# Fitting a nanobody to an ESAT-6-like protein

The surface covered by this nanobody was a helical face of an ESAT-6-like protein from Microbacterium, where charged and polar side chains lay alongside a small hydrophobic patch. All structures and outcomes described here came from model predictions rather than experiments.

Target sequence: MSERIMVTQAGMDQLIDQLRDAVQHFTQLLETLDQEVSTLRGRWTGEASDAYDRAQREWTAKLTALNELLAEHRHTTVRAQEIFQDARRKNEALWS

Starting nanobody: EVQLVESGGGLVQAGGSLRLFCAASGFFVDISGISWLRQAPGKRREWVALITGSGNTYYADSVKDRFTISRDNAKNTVSLQMNSLKPEDTAIYFCARLLFVSHPELEDEYDYWGQGTQVTVSS

Structure prediction before any mutation:
């Protein structure tokens, strides 16, 4: 029972890490895009600049929300692992 | 909940070194931009250094070559190594999360701030 739960939780940790890596990669692409756009324009003017700023803020907000969600899930996984490790120690004491 | 907590401030002699730490919770530091900023008594808060989500680093001219920003993804912390400290480096140092990495000098671009840690450099 405990080993099967730990394997399932280890699989969830691996999934969270894979999603974190994917979000990190997307963050790198958007940072590169922002640098290239800034370089090509030379200066920001008018409605096109405002529309680009709004789009960047929207993407950043979505990535920020996803970042916070992934951190919340890791905390929950660590807490669950602590609970099962404590239960396993208590169970071992009973049978020793 | 997002929190940033600074530590490592203190009193140091001019020419000395100090390392500040920013512990983050509620988000991963390798996906967001984190800056150090400082505020000397009676002055405006000024930007010091930035590390982006991708790991690129940027520095204000006044601290370039003396300060180094870095992060530890496993501990979810950002640190600022400050070398060759001068009395004009005396300030309260803050870490803050930056939404747009293009404008680290603008205070309105930061959505979360730590409480600050005092650094005092004596002559």
């Amino acid at each position: 029972m405990s080993e099967r739960i730990m394997v399932t939780q280890a699989g969830m940790d691996q999934l969270i890490d894979q999603l974190r890596d994917a979000v990190q990669h997307f963050t790198q692409l958007l940072e590169t895009l922002d640098q290239e756009v800034s370089t090509l324009r030379g200066r920001w003017t008018g409605e096109a600049s405002d529309a680009y700023d709004r789009a960047q803020r929207e993407w950043t907000a979505k990535l920020t929300a996803l970042n916070e969600l992934l951190a919340e899930h890791r905390h929950t996984t660590v807490r669950a692992q602590e609970i099962f490790q404590d239960a396993r120690r208590k169970n071992e004491a009973l049978w020793s | 909940e997002v929190q940033l907590v600074e530590s490592g401030g203190g009193l140091v002699q001019a020419g000395g070194s100090l390392r500040l730490f920013c512990a983050a919770s509620g988000f991963f530091v390798d996906i967001s931009g984190i800056s150090w900023l400082r505020q000397a008594p009676g002055k405006r808060r000024e930007w010091v250094a930035l590390i982006t989500g991708s790991g690129n680093t940027y520095y204000a001219d006044s601290v370039k070559d003396r300060f180094t920003i870095s992060r530890d993804n496993a501990k979810n912390t950002v640190s600022l190594q400050m070398n060759s400290l001068k009395p004009e480096d005396t300030a309260i140092y803050f870490c803050a999360r930056l939404l747009f990495v293009s404008h680290p000098e603008l205070e309105d671009e930061y959505d979360y701030w730590g409480q600050g840690t005092q650094v005092t450099v004596s002559s």

Residues are numbered sequentially along each chain, not by an antibody scheme. Each variant carried nanobody mutations and was compared with the parent sequence, the best design up to that point.

## 1. F28Y/F100E

In CDR1, F28 rested against target R20, L70 and A71, with a backbone hydrogen bond to N67. In CDR3, F100 touched target Q56. Predicted binding was reduced, and the variant was discarded. It had no reliable pose, so the contacts could not explain the loss.

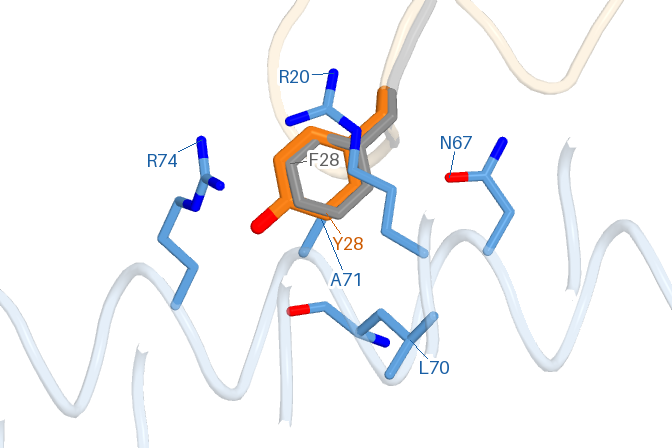
F28Y laid onto the parent pose near target R20, N67, L70, A71 and R74, with the old side chain gray, the new one orange and target residues blue. These views use one predicted model apiece and draw its polar contacts as dashes; the discussion ignores those that don't recur across predictions.

## 2. F28D

Aspartate replaced the ring lying on target R20, L70 and A71. This variant was expected to be a weaker binder and was dropped. Its placement was uncertain, but a short carboxylate probably covers that partly hydrophobic patch poorly.

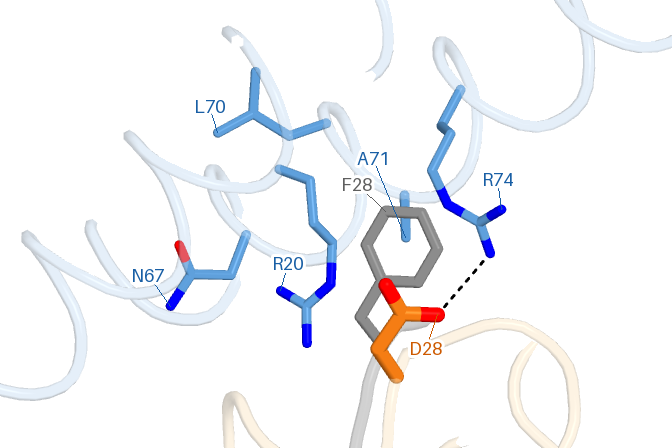
F28D beside target R20, N67, L70, A71 and R74.

## 3. I31L/F100R

I31 in CDR1 contacted target V23, Q24 and N67, while F100 lay against target Q56. The pair was predicted to boost binding and entered the parent sequence.

L31 kept the same partners. R100 formed a salt bridge with target D53, despite the nearby positive charges of R41 and R57, and neighboring CDR3 residues gained contacts with target E31, D34 and R41. Better anchoring of this loop plausibly helped, although neither mutation was tested alone.

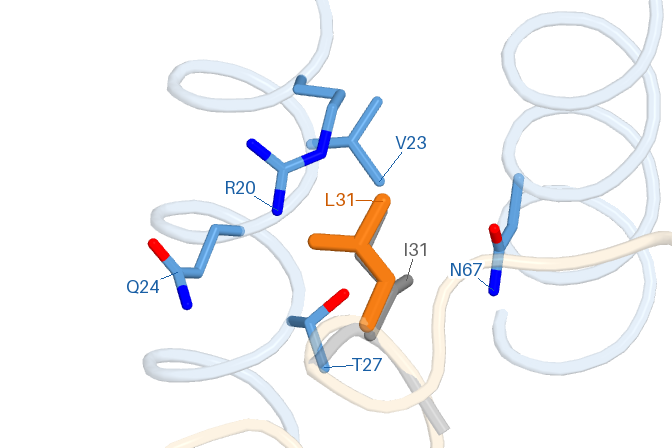
I31L among target R20, V23, Q24, T27 and N67.

## 4. G53E/S54T/R97N

G53 and S54 in CDR2 hydrogen-bonded to target E31, and R97 in CDR3 paired with target E68. The variant ranked far lower and was rejected. No dependable pose emerged. Removing a salt bridge and placing an acid near target E31 were both possible causes.

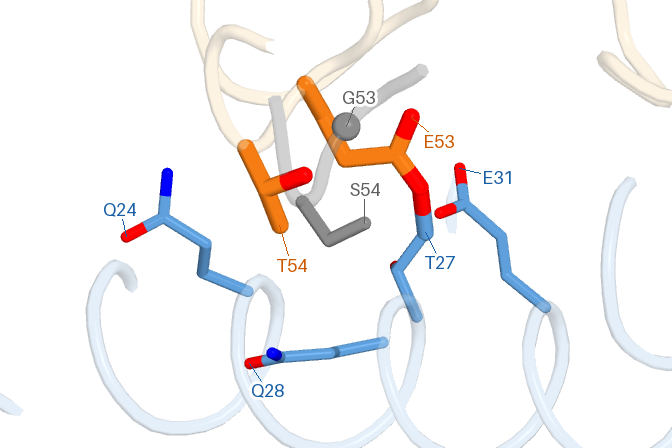
G53E/S54T near target Q24, T27, Q28 and E31.

## 5. E109Y

E109 in CDR3 formed a salt bridge with target R57. Predicted binding improved, and the mutation was kept. Y109 made no persistent contact, but R100 left target R57 and gained a salt bridge with D34. The benefit may therefore have been indirect, through a better-placed R100.

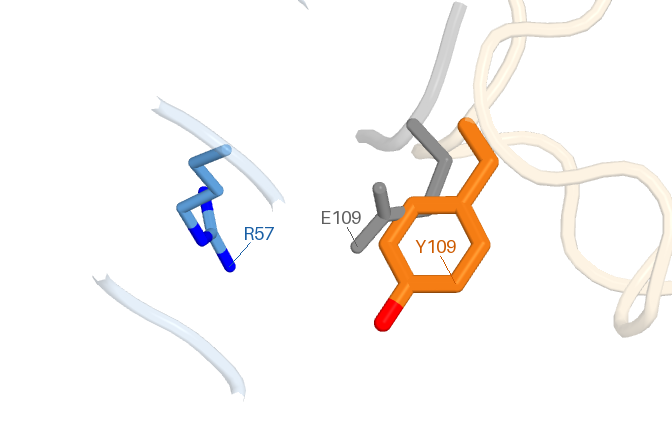
E109Y with target R57.

## 6. I34V/G53A/H103R

The G53 backbone bonded to target Q24 and E31, H103 in CDR3 grazed target S38, and I34 in CDR1 had no lasting target contact. Expected to enhance affinity, these mutations were carried forward.

A53 retained the bond to target E31 and settled against T27, while V34 and R103 had no regular partner. The added methyl group may have improved the fit, but its effect was not isolated.

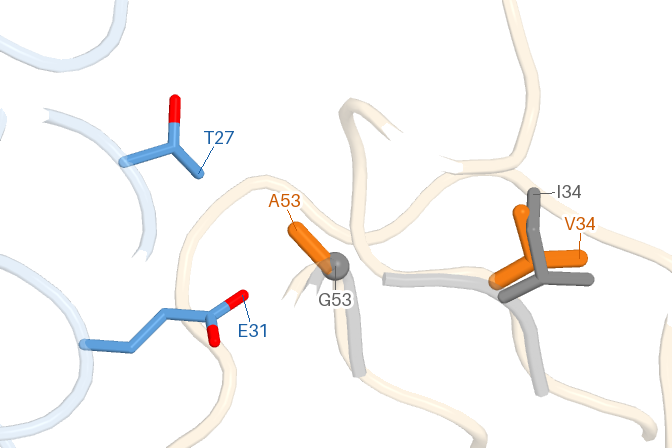
G53A/I34V with target T27 and E31.

## 7. S102Y

S102 in CDR3 touched and hydrogen-bonded to target D34. Tyrosine was predicted to diminish binding, so serine stayed. Y102 contacted target D34 and S38 and bonded to R41, but lost the hydrogen bond to D34, suggesting that the small hydroxyl side chain suited this site better.

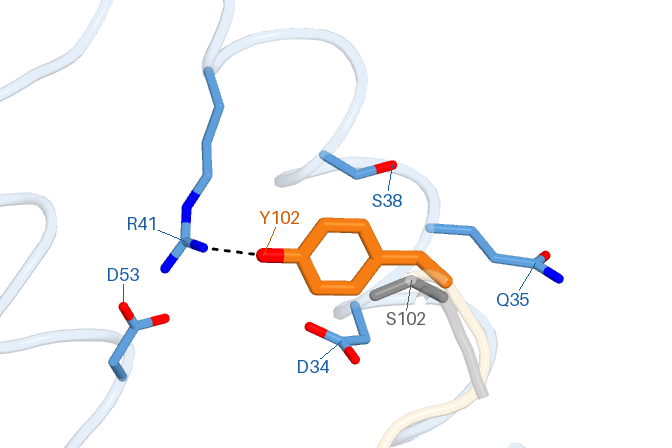
S102Y near target D34, Q35, S38, R41 and D53.

## 8. S32D

S32 in CDR1 only brushed target N67. The variant ranked lower and was set aside. D32 nevertheless formed hydrogen bonds with target T64 and N67, so the contacts did not explain the result. Stripping water from the carboxylate may have cost more than those bonds returned.

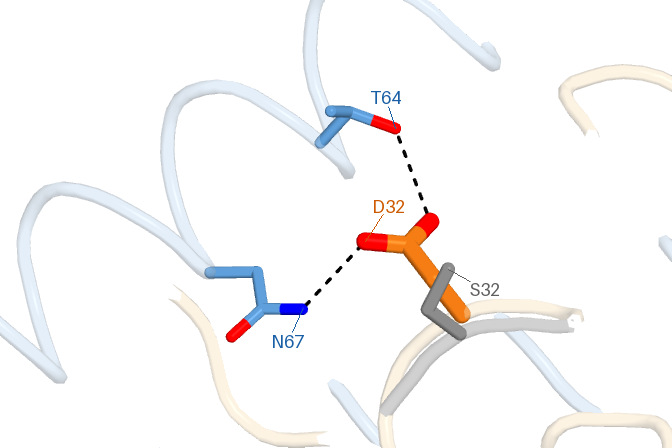
S32D beside target T64 and N67.

## 9. T52P/R100Y/V101E

Target E31 lay against V101 and lightly touched T52 of CDR2, while R100 bridged target D34 and D53. Predicted binding fell sharply, and the parent sequence stood.

P52 contacted target E31, and Y100 lay on target R57 and T60 without the salt bridges. E101 put negative charge beside target E31, and S102 lost its hold on target D34. Poorer charge matching probably contributed.

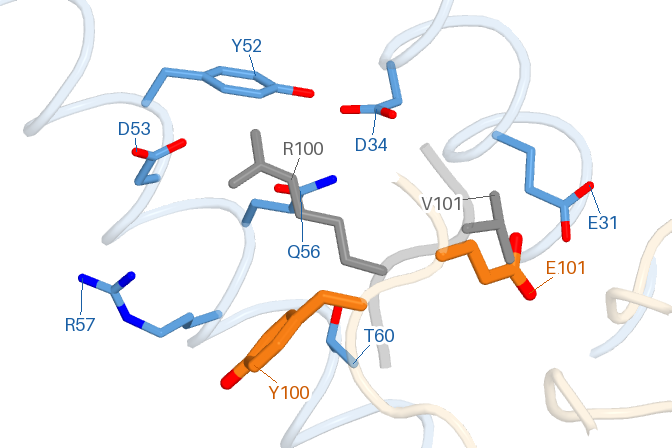
R100Y/V101E with target E31, D34, Y52, D53, Q56, R57 and T60.

## 10. F28E

F28 now covered target R20, L70, A71 and R74. Predicted binding was essentially unchanged, and phenylalanine was retained. E28 kept target A71 and the backbone bond to N67, and added a salt bridge with R74. That pairing may have offset the lost packing, with glutamate reaching farther than the earlier aspartate.

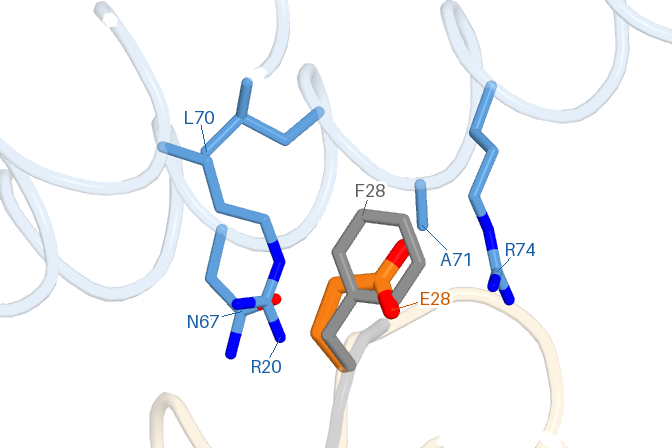
F28E beside target R20, N67, L70, A71 and R74.

## 11. T52M/E105H

T52 skimmed target E31, whereas E105 in CDR3 had no consistent target partner. The variant ranked about level and was not adopted. M52 lay against target E31 and Q35, H105 stayed unengaged, and S54 traded a hydrogen bond to target E31 for contact with Q28. Gains and losses may have cancelled.

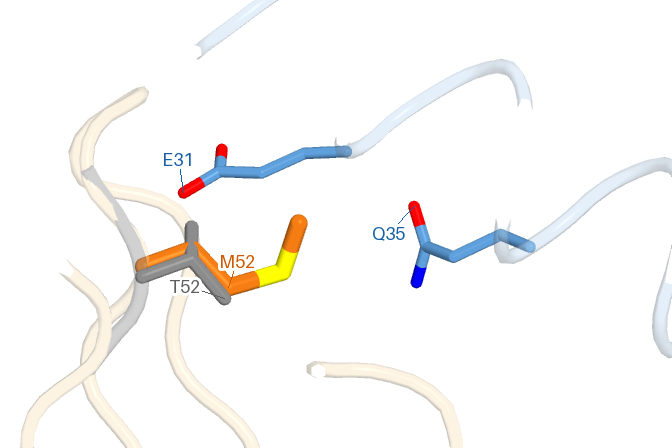
T52M near target E31 and Q35.

## 12. L31I/R100F/V101P

L31 contacted target R20, Q24 and N67, R100 paired with target D34 and D53, and V101 touched target E31. Expected to be a much weaker binder, the variant was discarded.

It could not be placed reliably. Positions 31 and 100 had reverted to their starting residues, removing the arginine's charge, and proline may also have distorted CDR3.

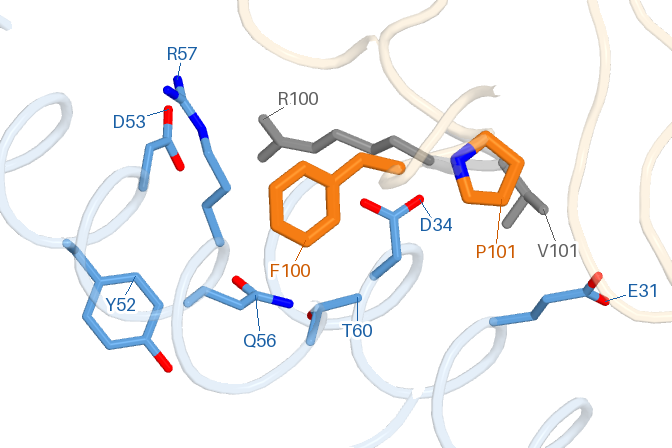
R100F/V101P with target E31, D34, Y52, D53, Q56, R57 and T60.

## 13. G26H/S54R/R100H

G26 in CDR1 grazed target E68 and A71, S54 bonded to target E31, and R100 held target D34 and D53. The combination was expected to reduce affinity and was dropped.

H26 remained peripheral, R54 added hydrogen bonds to target Q28 and T32, and H100 kept only target Q56. Histidine is shorter than arginine and mostly neutral, so the missing salt bridges were a plausible cause.

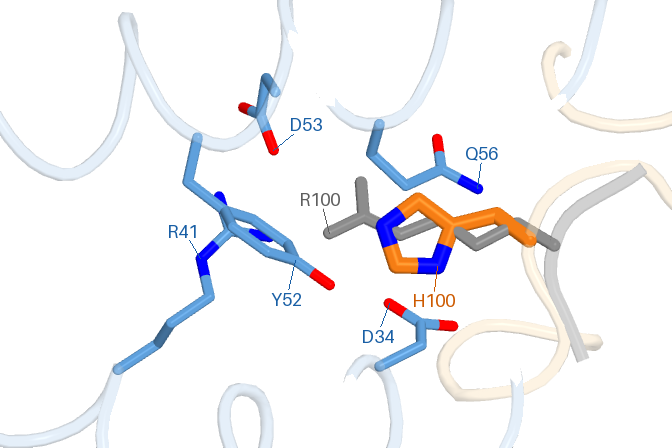
R100H among target D34, R41, Y52, D53 and Q56.

## 14. S32A/G33A/T52M

S32 and T52 made glancing contacts with target N67 and E31, respectively, and G33 in CDR1 had no stable one. This variant ranked higher and became the parent sequence.

A32 brushed target N67, A33 brushed target E31, M52 covered target E31 and Q35, and V101 gained a backbone bond to target D34. Because T52M had brought no gain alongside E105H, the alanines may have helped by shaping CDR1, alone or together with methionine.

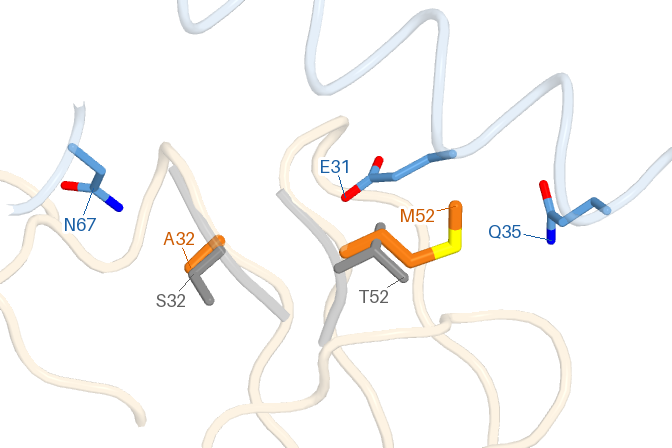
T52M/S32A with target E31, Q35 and N67.

## 15. F27T/S54N/R100K

F27 in CDR1 skimmed target N67, E68 and A71. S54 contacted target Q28 and E31, and R100 bridged target D34 and D53. The mutations were predicted to diminish binding greatly and were not kept.

K100 preserved the salt bridges, but T27 had no lasting contact and N54 lost the backbone bond to target E31. The nanobody shifted, costing F28 its contact with target R20 and its bond to N67. This rearrangement probably mattered, though it could not be traced to one mutation.

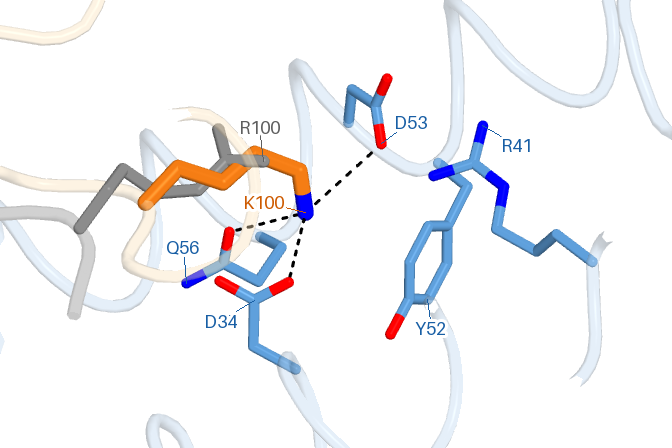
R100K among target D34, R41, Y52, D53 and Q56.

## 16. S102R

S102 bonded to target D34 through both backbone and side chain. Predicted binding was reduced, leaving the parent sequence in place. R102 gained a salt bridge with target D53 but lost the side-chain bond to D34, and R100 came near target R57 again. As with tyrosine, a larger residue seemed a poor exchange for serine's hydroxyl.

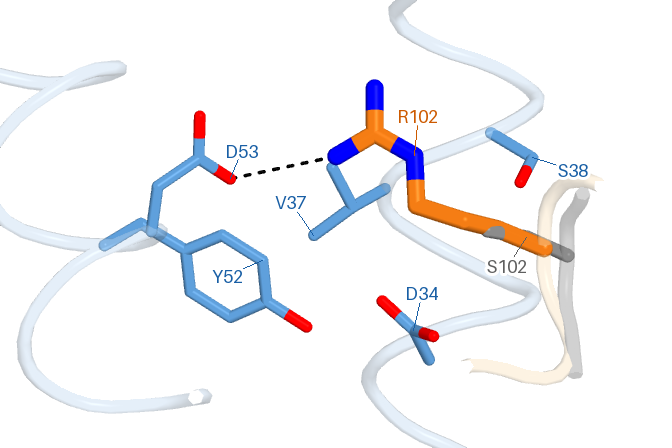
S102R near target D34, V37, S38, Y52 and D53.

## What this target wants from a binder

Variant 14 was the best design overall, ranking far higher than the start and carrying I31L/S32A/G33A/I34V/T52M/G53A/F100R/H103R/E109Y.

Final nanobody: EVQLVESGGGLVQAGGSLRLFCAASGFFVDLAAVSWLRQAPGKRREWVALIMASGNTYYADSVKDRFTISRDNAKNTVSLQMNSLKPEDTAIYFCARLLRVSRPELEDYYDYWGQGTQVTVSS

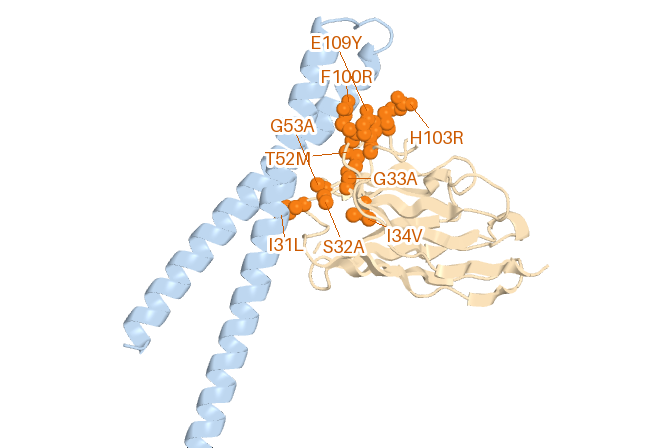
The final complex, with the target pale blue, the nanobody pale orange and side chains differing from the start as orange spheres.

The predictions favored a CDR3 matched to the target's acids: arginine at 100 for target D34 and D53, serine at 102 for target D34, uncharged valine at 101 beside target E31, and arginine at 97 for target E68. In CDR2, they favored methionine at 52 over target E31 and Q35, followed by small residues at 53 and 54 whose backbones bonded to that glutamate. In CDR1, hydrophobic F28 and L31 covered the patch around target V23, N67 and L70, although glutamate was tolerated at 28. Binder D30 paired with target R20 but was never varied.

The predictions disfavored aspartate at binder positions 28 and 32 and bulky residues at 102. Every variant that replaced R100, introduced proline or put an acid beside target E31 also ranked lower, though always with accompanying mutations. Overall, they favored preserving a well-fitted network of contacts over simply adding another hydrogen bond or salt bridge.